# Reading a Nanobody Interface on a HigA Antidote Protein, Swap by Swap

The target is the HigA family addiction module antidote protein from unclassified Acidobacteriota. Residues in both chains are numbered sequentially along the sequences shown.

Target: MAKAVTDPIHPGEILLEEFLKTYTPPVSQTDAADRLGWTFVRLNQFVNGKRAVTAANAIALGELTGTSPEFWMNLQVRHDLRMAQRNRERRGVPKVRSLVKKRPAPAQVVR

Starting nanobody: QVQLQESGGGLVQAGGSLRLSCAASGNISGIKSMGWYRQAPGKEREFVASISRRGITDYADSVKGRFTISRDNAKNTVYLQMNSLKPEDTAVYYCAVSKRPLTHYEPEDAYWGQGTQVTVSS

Modelled complex:
């Protein structure tokens, strides 16, 4: 199923669209799953945004693609934070009252 | 095709900082990833850092915590802030841009700058 138009791009879409499809020849999902030691269904669920990056699979994805595990974990963090932020805005969740005080810097406008 | 103008290299003492810049121009539609590789004398060219158009970064283990990559999409410019420099960072630094993600392996399809020397003295 397609993601909502406003949803951030899932890491699985990055794997499919930016890595697998851009090789010459393109790498099939079957081949990628075989290399990862995953079933085709597991990989397909990942590229369709139905499975998350975890620490363990981030290591495997990094080995597969020549990237750091942090690359994949950061993609997941960015996706999840953007989803959560949009959901808070849509629901009108009140801002949490901070423990920290911010002292505004004096604004200086020279005319 | 694609022109890359690098700047910011030089000589610096260990513990110091430098900021590299690389501006891309020409036929740059379709460029998704920008980054830096480096080559020390007698060594293979190695990955340093990359950043996607969406701001997703990757770093070599040897520079994590010391180097920060950023980009200005309006200027098609990538920056590498290099802090806490060590003599081992001495190398020619090459800007690279690509339609594919830049990886820890040398890309086959990247456009390359001419390189800028960074020398870190003891």
């Amino acid at each position: 199923m397609a993601k909502a138009v406003t949803d951030p791009i899932h890491p699985g879409e990055i794997l499919l669209e930016e890595f697998l499809k851009t090789y010459t020849p393109p790498v099939s999902q079957t081949d990628a799953a075989d290399r990862l030691g995953w079933t085709f269904v597991r990989l397909n669920q990942f590229v369709n945004g139905k499975r998350a990056v975890t620490a363990a699979n981030a290591i495997a994805l990094g080995e597969l693609t020549g990237t750091s595990p942090e690359f994949w974990m950061n993609l997941q963090v960015r996706h999840d934070l953007r989803m959560a932020q949009r959901n808070r805005e849509r629901r009108g969740v009140p801002k949490v009252r901070s423990l920290v005080k911010k002292r505004p810097a004096p604004a200086q406008v020279v005319r | 095709q694609v022109q890359l103008q690098e700047s910011g290299g030089g000589l610096v003492q260990a513990g110091g900082s430098l900021r590299l810049s690389c501006a891309a121009s020409g036929n740059i539609s379709g460029i998704k990833s920008m980054g830096w590789y480096r080559q020390a004398p007698g060594k293979e060219r190695e990955f340093v850092a990359s950043i996607s158009r969406r701001g997703i970064t990757d770093y070599a283990d040897s520079v994590k915590g010391r180097f920060t990559i950023s980009r200005d999409n309006a200027k098609n410019t990538v920056y590498l802030q290099m802090n806490s420099l060590k003599p081992e960072d001495t190398a020619v630094y090459y800007c690279a841009v690509s339609k594919r993600p830049l990886t820890h392996y040398e890309p086959e399809d990247a456009y390359w700058g001419q390189g800028t020397q960074v020398t870190v003295s003891s």

Nothing here is measured: the structures are predicted, and each effect comes from comparing how a structure prediction model scores the interfaces.

## 1. H104Y in CDR3

The first swap replaces the binder's His104 with tyrosine. The variant ranks level with the parent, which here is the starting design, so His104 stays. In the parent, the backbone of His104 hydrogen-bonds to the backbone of the target's Gly66, and its side chain lies against Gly66, Thr67 and Ser68. Tyr104 keeps the backbone pairing and the contacts with Gly66 and Thr67 but loses the one with Ser68. Elsewhere, a hydrogen bond from the backbone of the binder's Arg54 to the target's Arg78 also disappears. A likely reason for the small effect is that both side chains are aromatic rings that can cover the same loop.

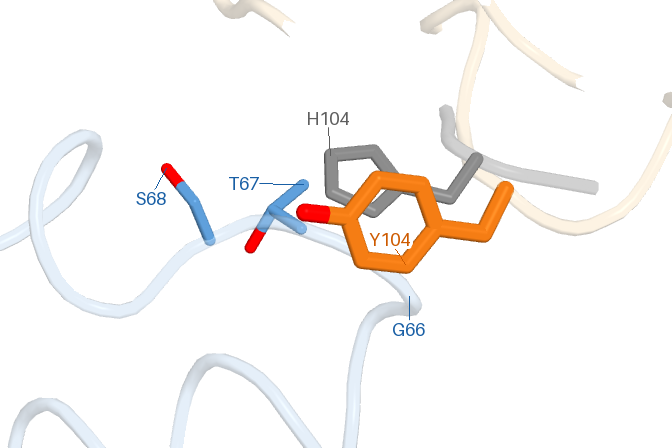
Close-up of H104Y, with the old side chain in gray, the new one in orange and target residues Gly66, Thr67 and Ser68 in blue. Dashes in these pictures mark polar contacts in a single prediction; a bond that most other predictions lack is treated as absent in the text.

## 2. T103S in CDR3

Next door, the binder's Thr103 becomes serine, a swap that removes a single methyl group. The variant ranks worse than the parent, and Thr103 is kept. Thr103 packs against the target's Gly66. Ser103 instead hydrogen-bonds to the backbone of Gly66, while the neighboring His104 loses its own packing on that glycine. The binder's Lys64 gains some packing on the target's Glu70. On paper a new hydrogen bond looks like a gain, yet the ranking falls. Perhaps the lost methyl group costs more apolar contact at this loop than the new bond returns.

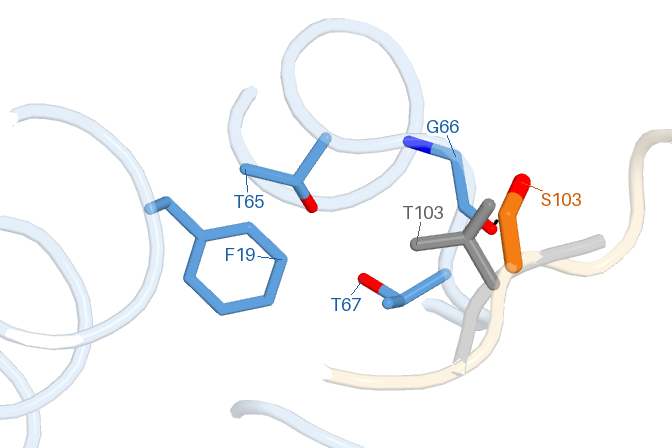
Close-up of T103S, with target residues Phe19, Thr65, Gly66 and Thr67 drawn.

## 3. I56M in CDR2

Here the binder's Ile56 gives way to methionine. The variant ranks better than the parent and becomes the new parent, so Met56 is carried forward. Ile56 sits over a helical part of the target, touching Phe71, Leu75 and Arg78. Met56 still packs on Leu75 and now meets Ile14, though in this model the contacts with Phe71 and Arg78 drop out. Both side chains are apolar, but methionine is longer and more flexible. That extra reach may be what lets it touch Ile14, putting one greasy side chain against another.

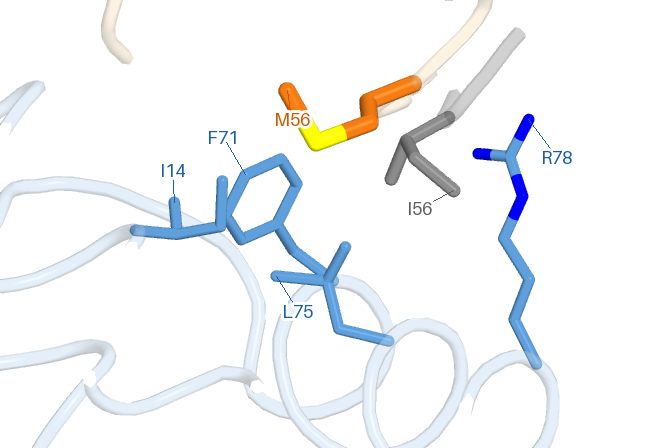
Close-up of I56M, with target residues Ile14, Phe71, Leu75 and Arg78 drawn.

## 4. P101I in CDR3

With Met56 in place, the binder's Pro101 is changed to isoleucine. The variant ranks better than its parent, and Ile101 joins Met56 in the new parent. Pro101 packs on the target's Glu18 and Phe19, and Ile101 touches the same two residues. The listed contacts at the position therefore do not change. What does appear is a salt bridge between the binder's Lys32, in CDR1, and the target's Glu18. Isoleucine's larger apolar side chain may fill the space beside Phe19 more fully, but the new salt bridge arrives with it, and this comparison cannot separate the two.

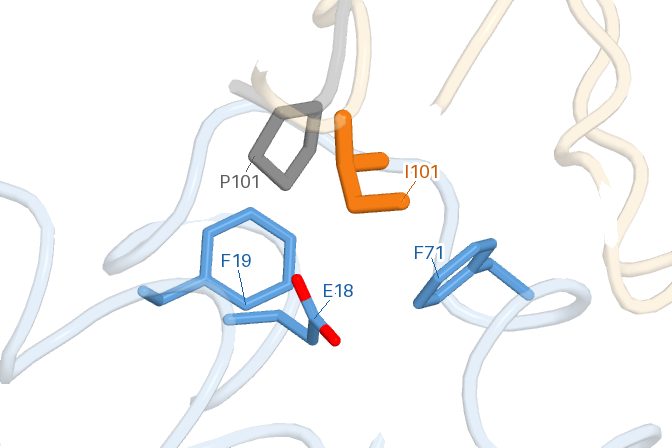
Close-up of P101I, with target residues Glu18, Phe19 and Phe71 drawn.

## 5. I101V in CDR3

The same position is now trimmed, from Ile101 to valine. The variant ranks worse than the parent, so Ile101 stays. Val101 still packs on the target's Glu18 and Phe19, just as Ile101 does, so the contact list alone does not explain the drop. The chemistry suggests a reason: valine is apolar too, but it is one carbon smaller, and it may cover Phe19 less completely. The lesson for reading interfaces is that two side chains can touch the same neighbors and still fill the space differently.

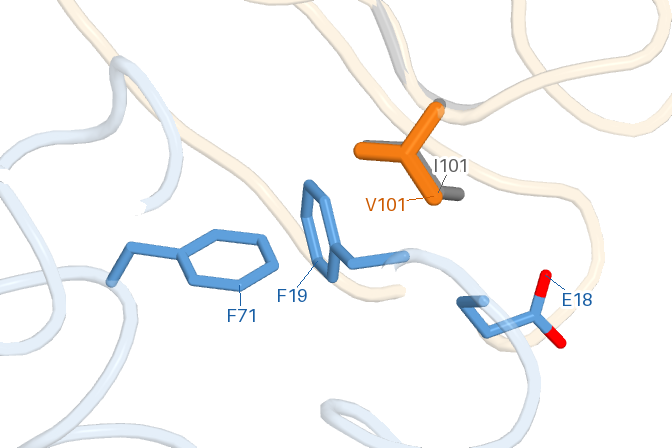
Close-up of I101V, with target residues Glu18, Phe19 and Phe71 drawn.

## 6. T57N in CDR2

This swap turns the binder's Thr57 into asparagine. The variant ranks level with the parent, and Thr57 is retained. Thr57 lies between two residues that do engage the target, Met56 and Asp58, but its own contact is marginal, a light brush against the target's Phe71. Asn57 makes the same faint contact. Asparagine is a little larger and more polar, but with so little of the target in reach, that difference probably has nothing to act on.

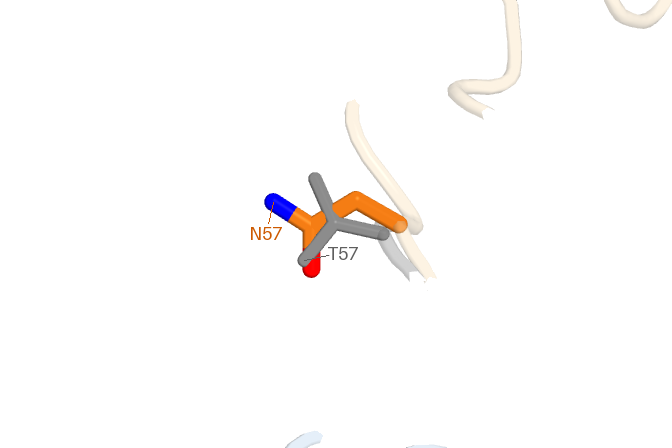
Close-up of T57N, where no target residue is close enough to be drawn.

## 7. G55A in CDR2

The binder's Gly55 becomes alanine, gaining one methyl group. The variant ranks about the same as the parent, which therefore keeps its glycine. Gly55 has only a slight contact with the target's Arg78. In the variant, the backbone of Ala55 forms a hydrogen bond to Arg78. That bond comes from the main chain, not from the added methyl group, and it brings no visible benefit in the ranking. One extra polar contact with a long, flexible arginine may simply be worth little here.

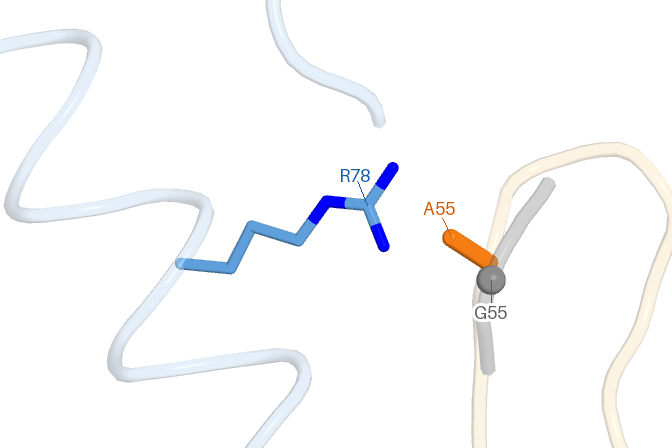
Close-up of G55A, with target residue Arg78 drawn.

## 8. D58Y in CDR2

Now the binder's Asp58 is replaced by tyrosine. The variant ranks far worse than the parent, and Asp58 remains. In the parent, Asp58 hydrogen-bonds to the target's Ser68, including its backbone, and also packs on Phe71. With Tyr58, the model no longer places the complex with confidence, so no replacement contacts can be read. Tyrosine can form hydrogen bonds, but it is bulky and lacks aspartate's compact, negatively charged group. It probably cannot stand in for Asp58 beside Ser68.

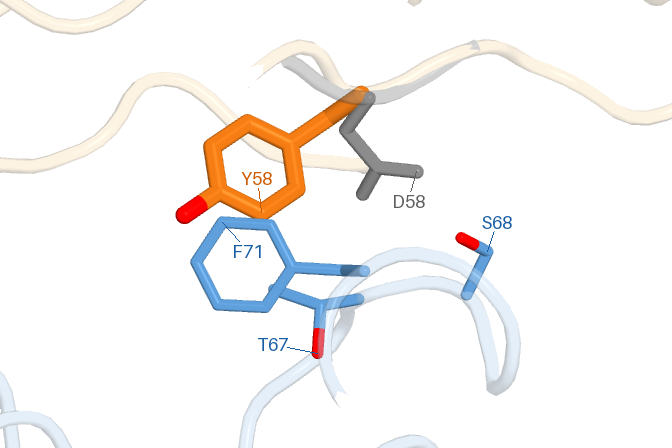
Close-up of D58Y, the variant laid onto the earlier design's placement, with target residues Thr67, Ser68 and Phe71 drawn.

## 9. I101S in CDR3

Attention returns to the binder's Ile101, this time changed to serine. The variant ranks far worse than the parent, and Ile101 is kept. Ser101 still packs on the target's Phe19, and its side chain hydrogen-bonds to the backbone of Glu18, where Ile101 makes apolar contact with both residues. So a contact is gained in kind but not in value. Serine is small and polar, and one hydrogen bond probably does not repay the apolar surface lost next to Phe19.

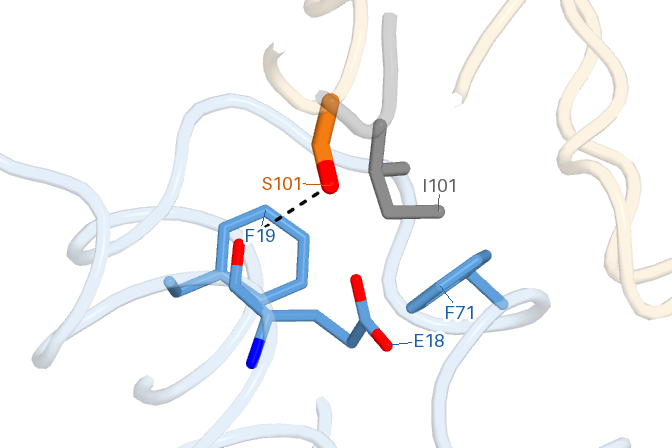
Close-up of I101S, with target residues Glu18, Phe19 and Phe71 drawn.

## 10. T57E in CDR2

The binder's Thr57 is tested again, now as glutamate, which brings in a negative charge. The variant and the parent rank about equally, and Thr57 stays. As before, the residue does no more than graze the target's Phe71, and Glu57 is no different. A charge needs a partner nearby to matter much, and the model shows none for this one, which may be why the swap passes almost unnoticed.

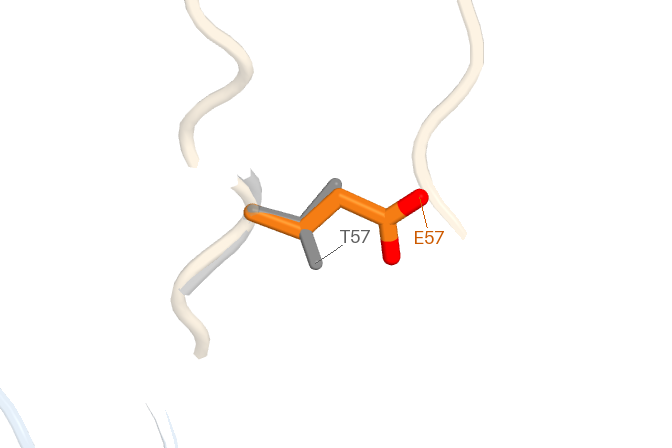
Close-up of T57E, where no target residue is close enough to be drawn.

## 11. D109E in CDR3

Late in CDR3, the binder's Asp109 is lengthened to glutamate. The ranking is essentially unchanged, and the parent keeps Asp109. Neither residue makes a lasting contact with the target. The swap preserves the negative charge and adds one carbon of length, and that extra length does not bring the side chain to the target. Being in CDR3 does not by itself make a residue part of the interface, and the lack of contact is the likeliest reason for the flat result.

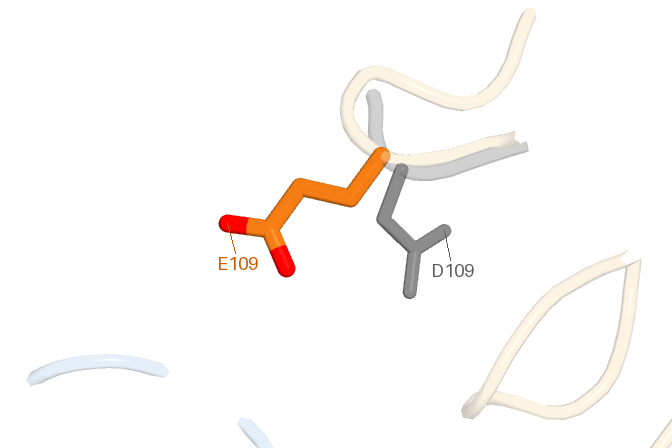
Close-up of D109E, where no target residue is close enough to be drawn.

## 12. T57W in CDR2

The binder's Thr57 now becomes tryptophan, the largest natural side chain. The variant ranks on a par with the parent, so Thr57 is retained once more. This time the contacts do change: Trp57 packs on the target's Asn74, where Thr57 only skims Phe71. A large aromatic ring against a polar asparagine is perhaps not a strong enough pairing to raise the ranking. New contact is not automatically useful contact.

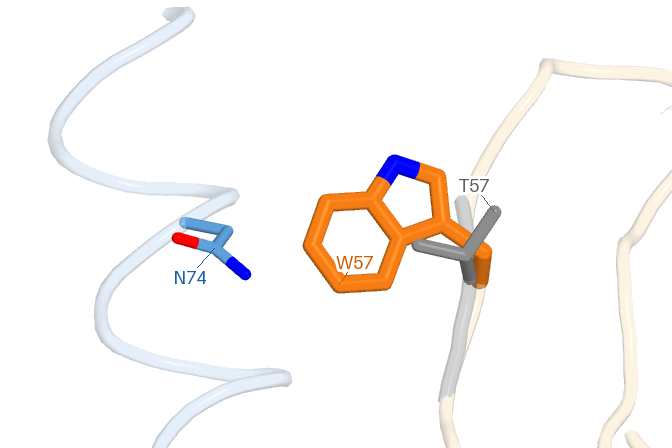
Close-up of T57W, with target residue Asn74 drawn.

## 13. D58P in CDR2

The binder's Asp58 is changed a second time, to proline. The variant ranks far worse than the parent, and Asp58 is kept. The swap takes away the side chain that hydrogen-bonds to the target's Ser68 and packs on Phe71. Again the model finds no placement it trusts, so the variant's own contacts remain unknown. Proline's side chain is apolar and cannot hydrogen-bond at all, and the loss of the acidic group at Ser68 is the probable cause.

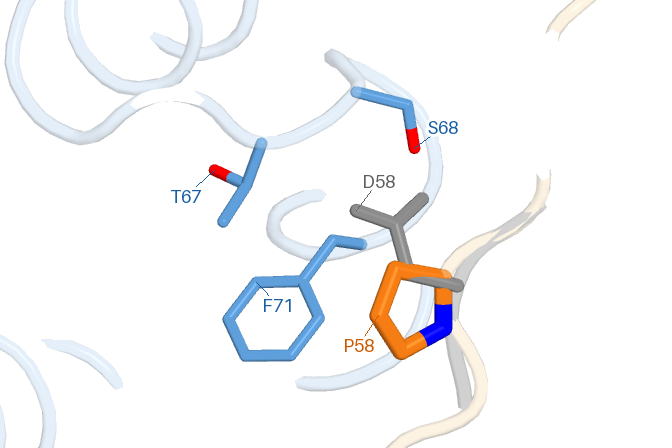
Close-up of D58P, the variant laid onto the earlier design's placement, with target residues Thr67, Ser68 and Phe71 drawn.

## 14. M56S in CDR2

The binder's Met56 is cut back to serine. The variant ranks far worse than the parent, which holds on to Met56. In the current parent, Met56 packs on the target's Ile14, Phe71 and Leu75, three apolar residues. With Ser56, the model loses confidence in how the two proteins fit together, and no new contacts can be read. A short, polar side chain is poorly suited to an apolar surface, which likely accounts for the size of the fall.

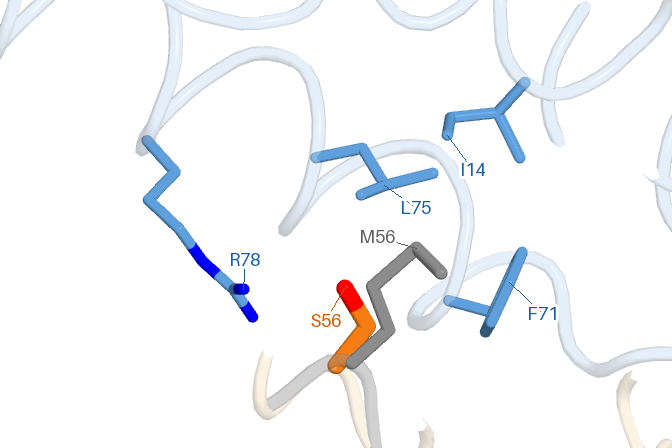
Close-up of M56S, the variant laid onto the earlier design's placement, with target residues Ile14, Phe71, Leu75 and Arg78 drawn.

## 15. K32R in CDR1

In CDR1, the binder's Lys32 becomes arginine. The variant ranks level with the parent, and Lys32 stays. Lys32 forms a salt bridge with the target's Glu18, and Arg32 preserves it. Arg32 also packs on Thr22, and the binder's Arg100 picks up a hydrogen bond to Tyr23. These additions do not lift the ranking. Since both side chains are long and positively charged, they probably serve Glu18 about equally well.

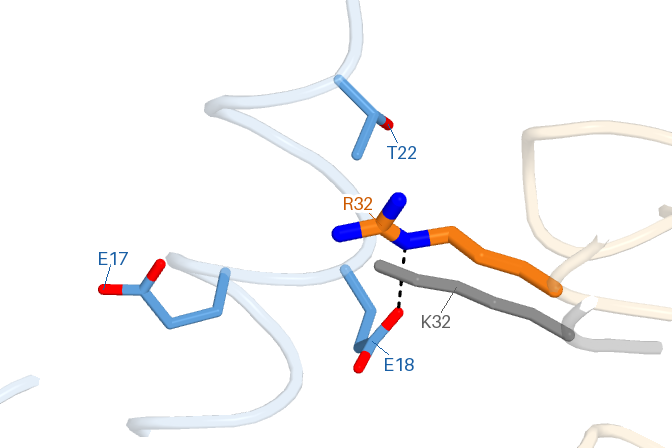
Close-up of K32R, with target residues Glu17, Glu18 and Thr22 drawn.

## 16. G55T in CDR2

The binder's Gly55 is swapped once more, for threonine. The variant ranks about the same as the parent, so the glycine remains. Where Gly55 has only a slight contact with the target's Arg78, Thr55 forms a hydrogen bond to it. As with alanine at this position, a polar contact with Arg78 appears and the ranking does not respond. The position seems to accept a small or medium side chain without gaining from it.

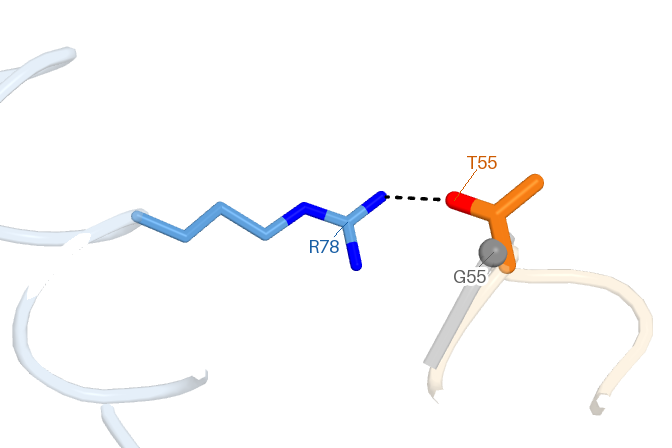
Close-up of G55T, with target residue Arg78 drawn.

## 17. Y105R in CDR3

The binder's Tyr105 is replaced by arginine. The variant ranks level with the parent, and Tyr105 is kept. Tyr105 packs on the target's Gly66, whereas Arg105 makes no lasting contact with the target. Losing a contact without losing rank suggests that this one contributes little. Gly66 has no side chain to offer, and the binder's Thr103 and His104 already cover it.

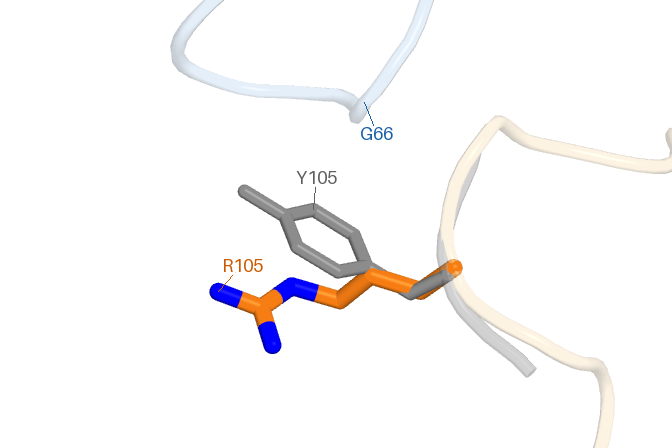
Close-up of Y105R, with target residue Gly66 drawn.

## The best design

The overall best is the parent that carries I56M and P101I. It ranks far better than the starting design, and its predicted interface is held with moderate confidence.

Best nanobody: QVQLQESGGGLVQAGGSLRLSCAASGNISGIKSMGWYRQAPGKEREFVASISRRGMTDYADSVKGRFTISRDNAKNTVYLQMNSLKPEDTAVYYCAVSKRILTHYEPEDAYWGQGTQVTVSS

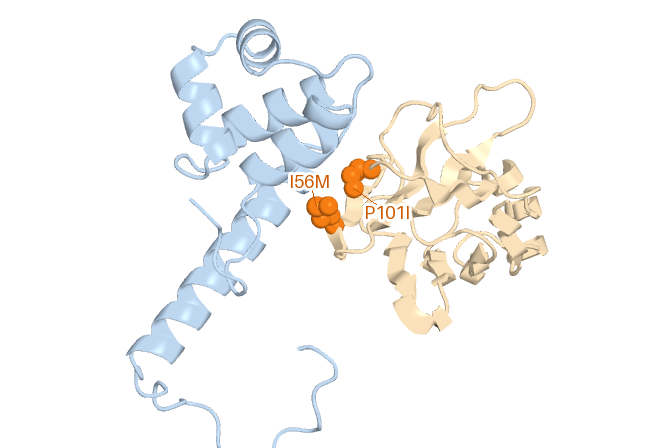
The whole final complex, target in pale blue and binder in pale orange, with the side chains that differ from the start as orange spheres.

## What this target wants from a binder

The predictions favor a binder that pairs apolar side chains with the target's helices and places a few well-chosen polar groups around them. At position 56, facing Ile14, Phe71 and Leu75, they favor a long apolar side chain: methionine ranks above isoleucine, and serine is strongly disfavored. At position 101, beside Glu18 and Phe19, isoleucine ranks above both proline and valine, and serine falls far behind. The salt bridge from Lys32 appears together with Ile101, so part of that gain may belong to it.

Position 58 calls for aspartate, which hydrogen-bonds to Ser68; tyrosine and proline both cost a great deal. At position 103, threonine is preferred to serine against Gly66. At position 32, lysine and arginine serve equally well opposite Glu18, though no variant tests the loss of that positive charge.

Positions 55, 57, 104, 105 and 109 tolerate the swaps tried, which makes them reasonable places to adjust other properties, but not obvious places to seek stronger predicted binding. Arg54, Lys64 and Arg100 also touch the target, but they are never changed, so their importance remains open. Above all, the predictions advise against trading apolar contact at positions 56 and 101 for small polar side chains, and against counting a new hydrogen bond as a gain in itself.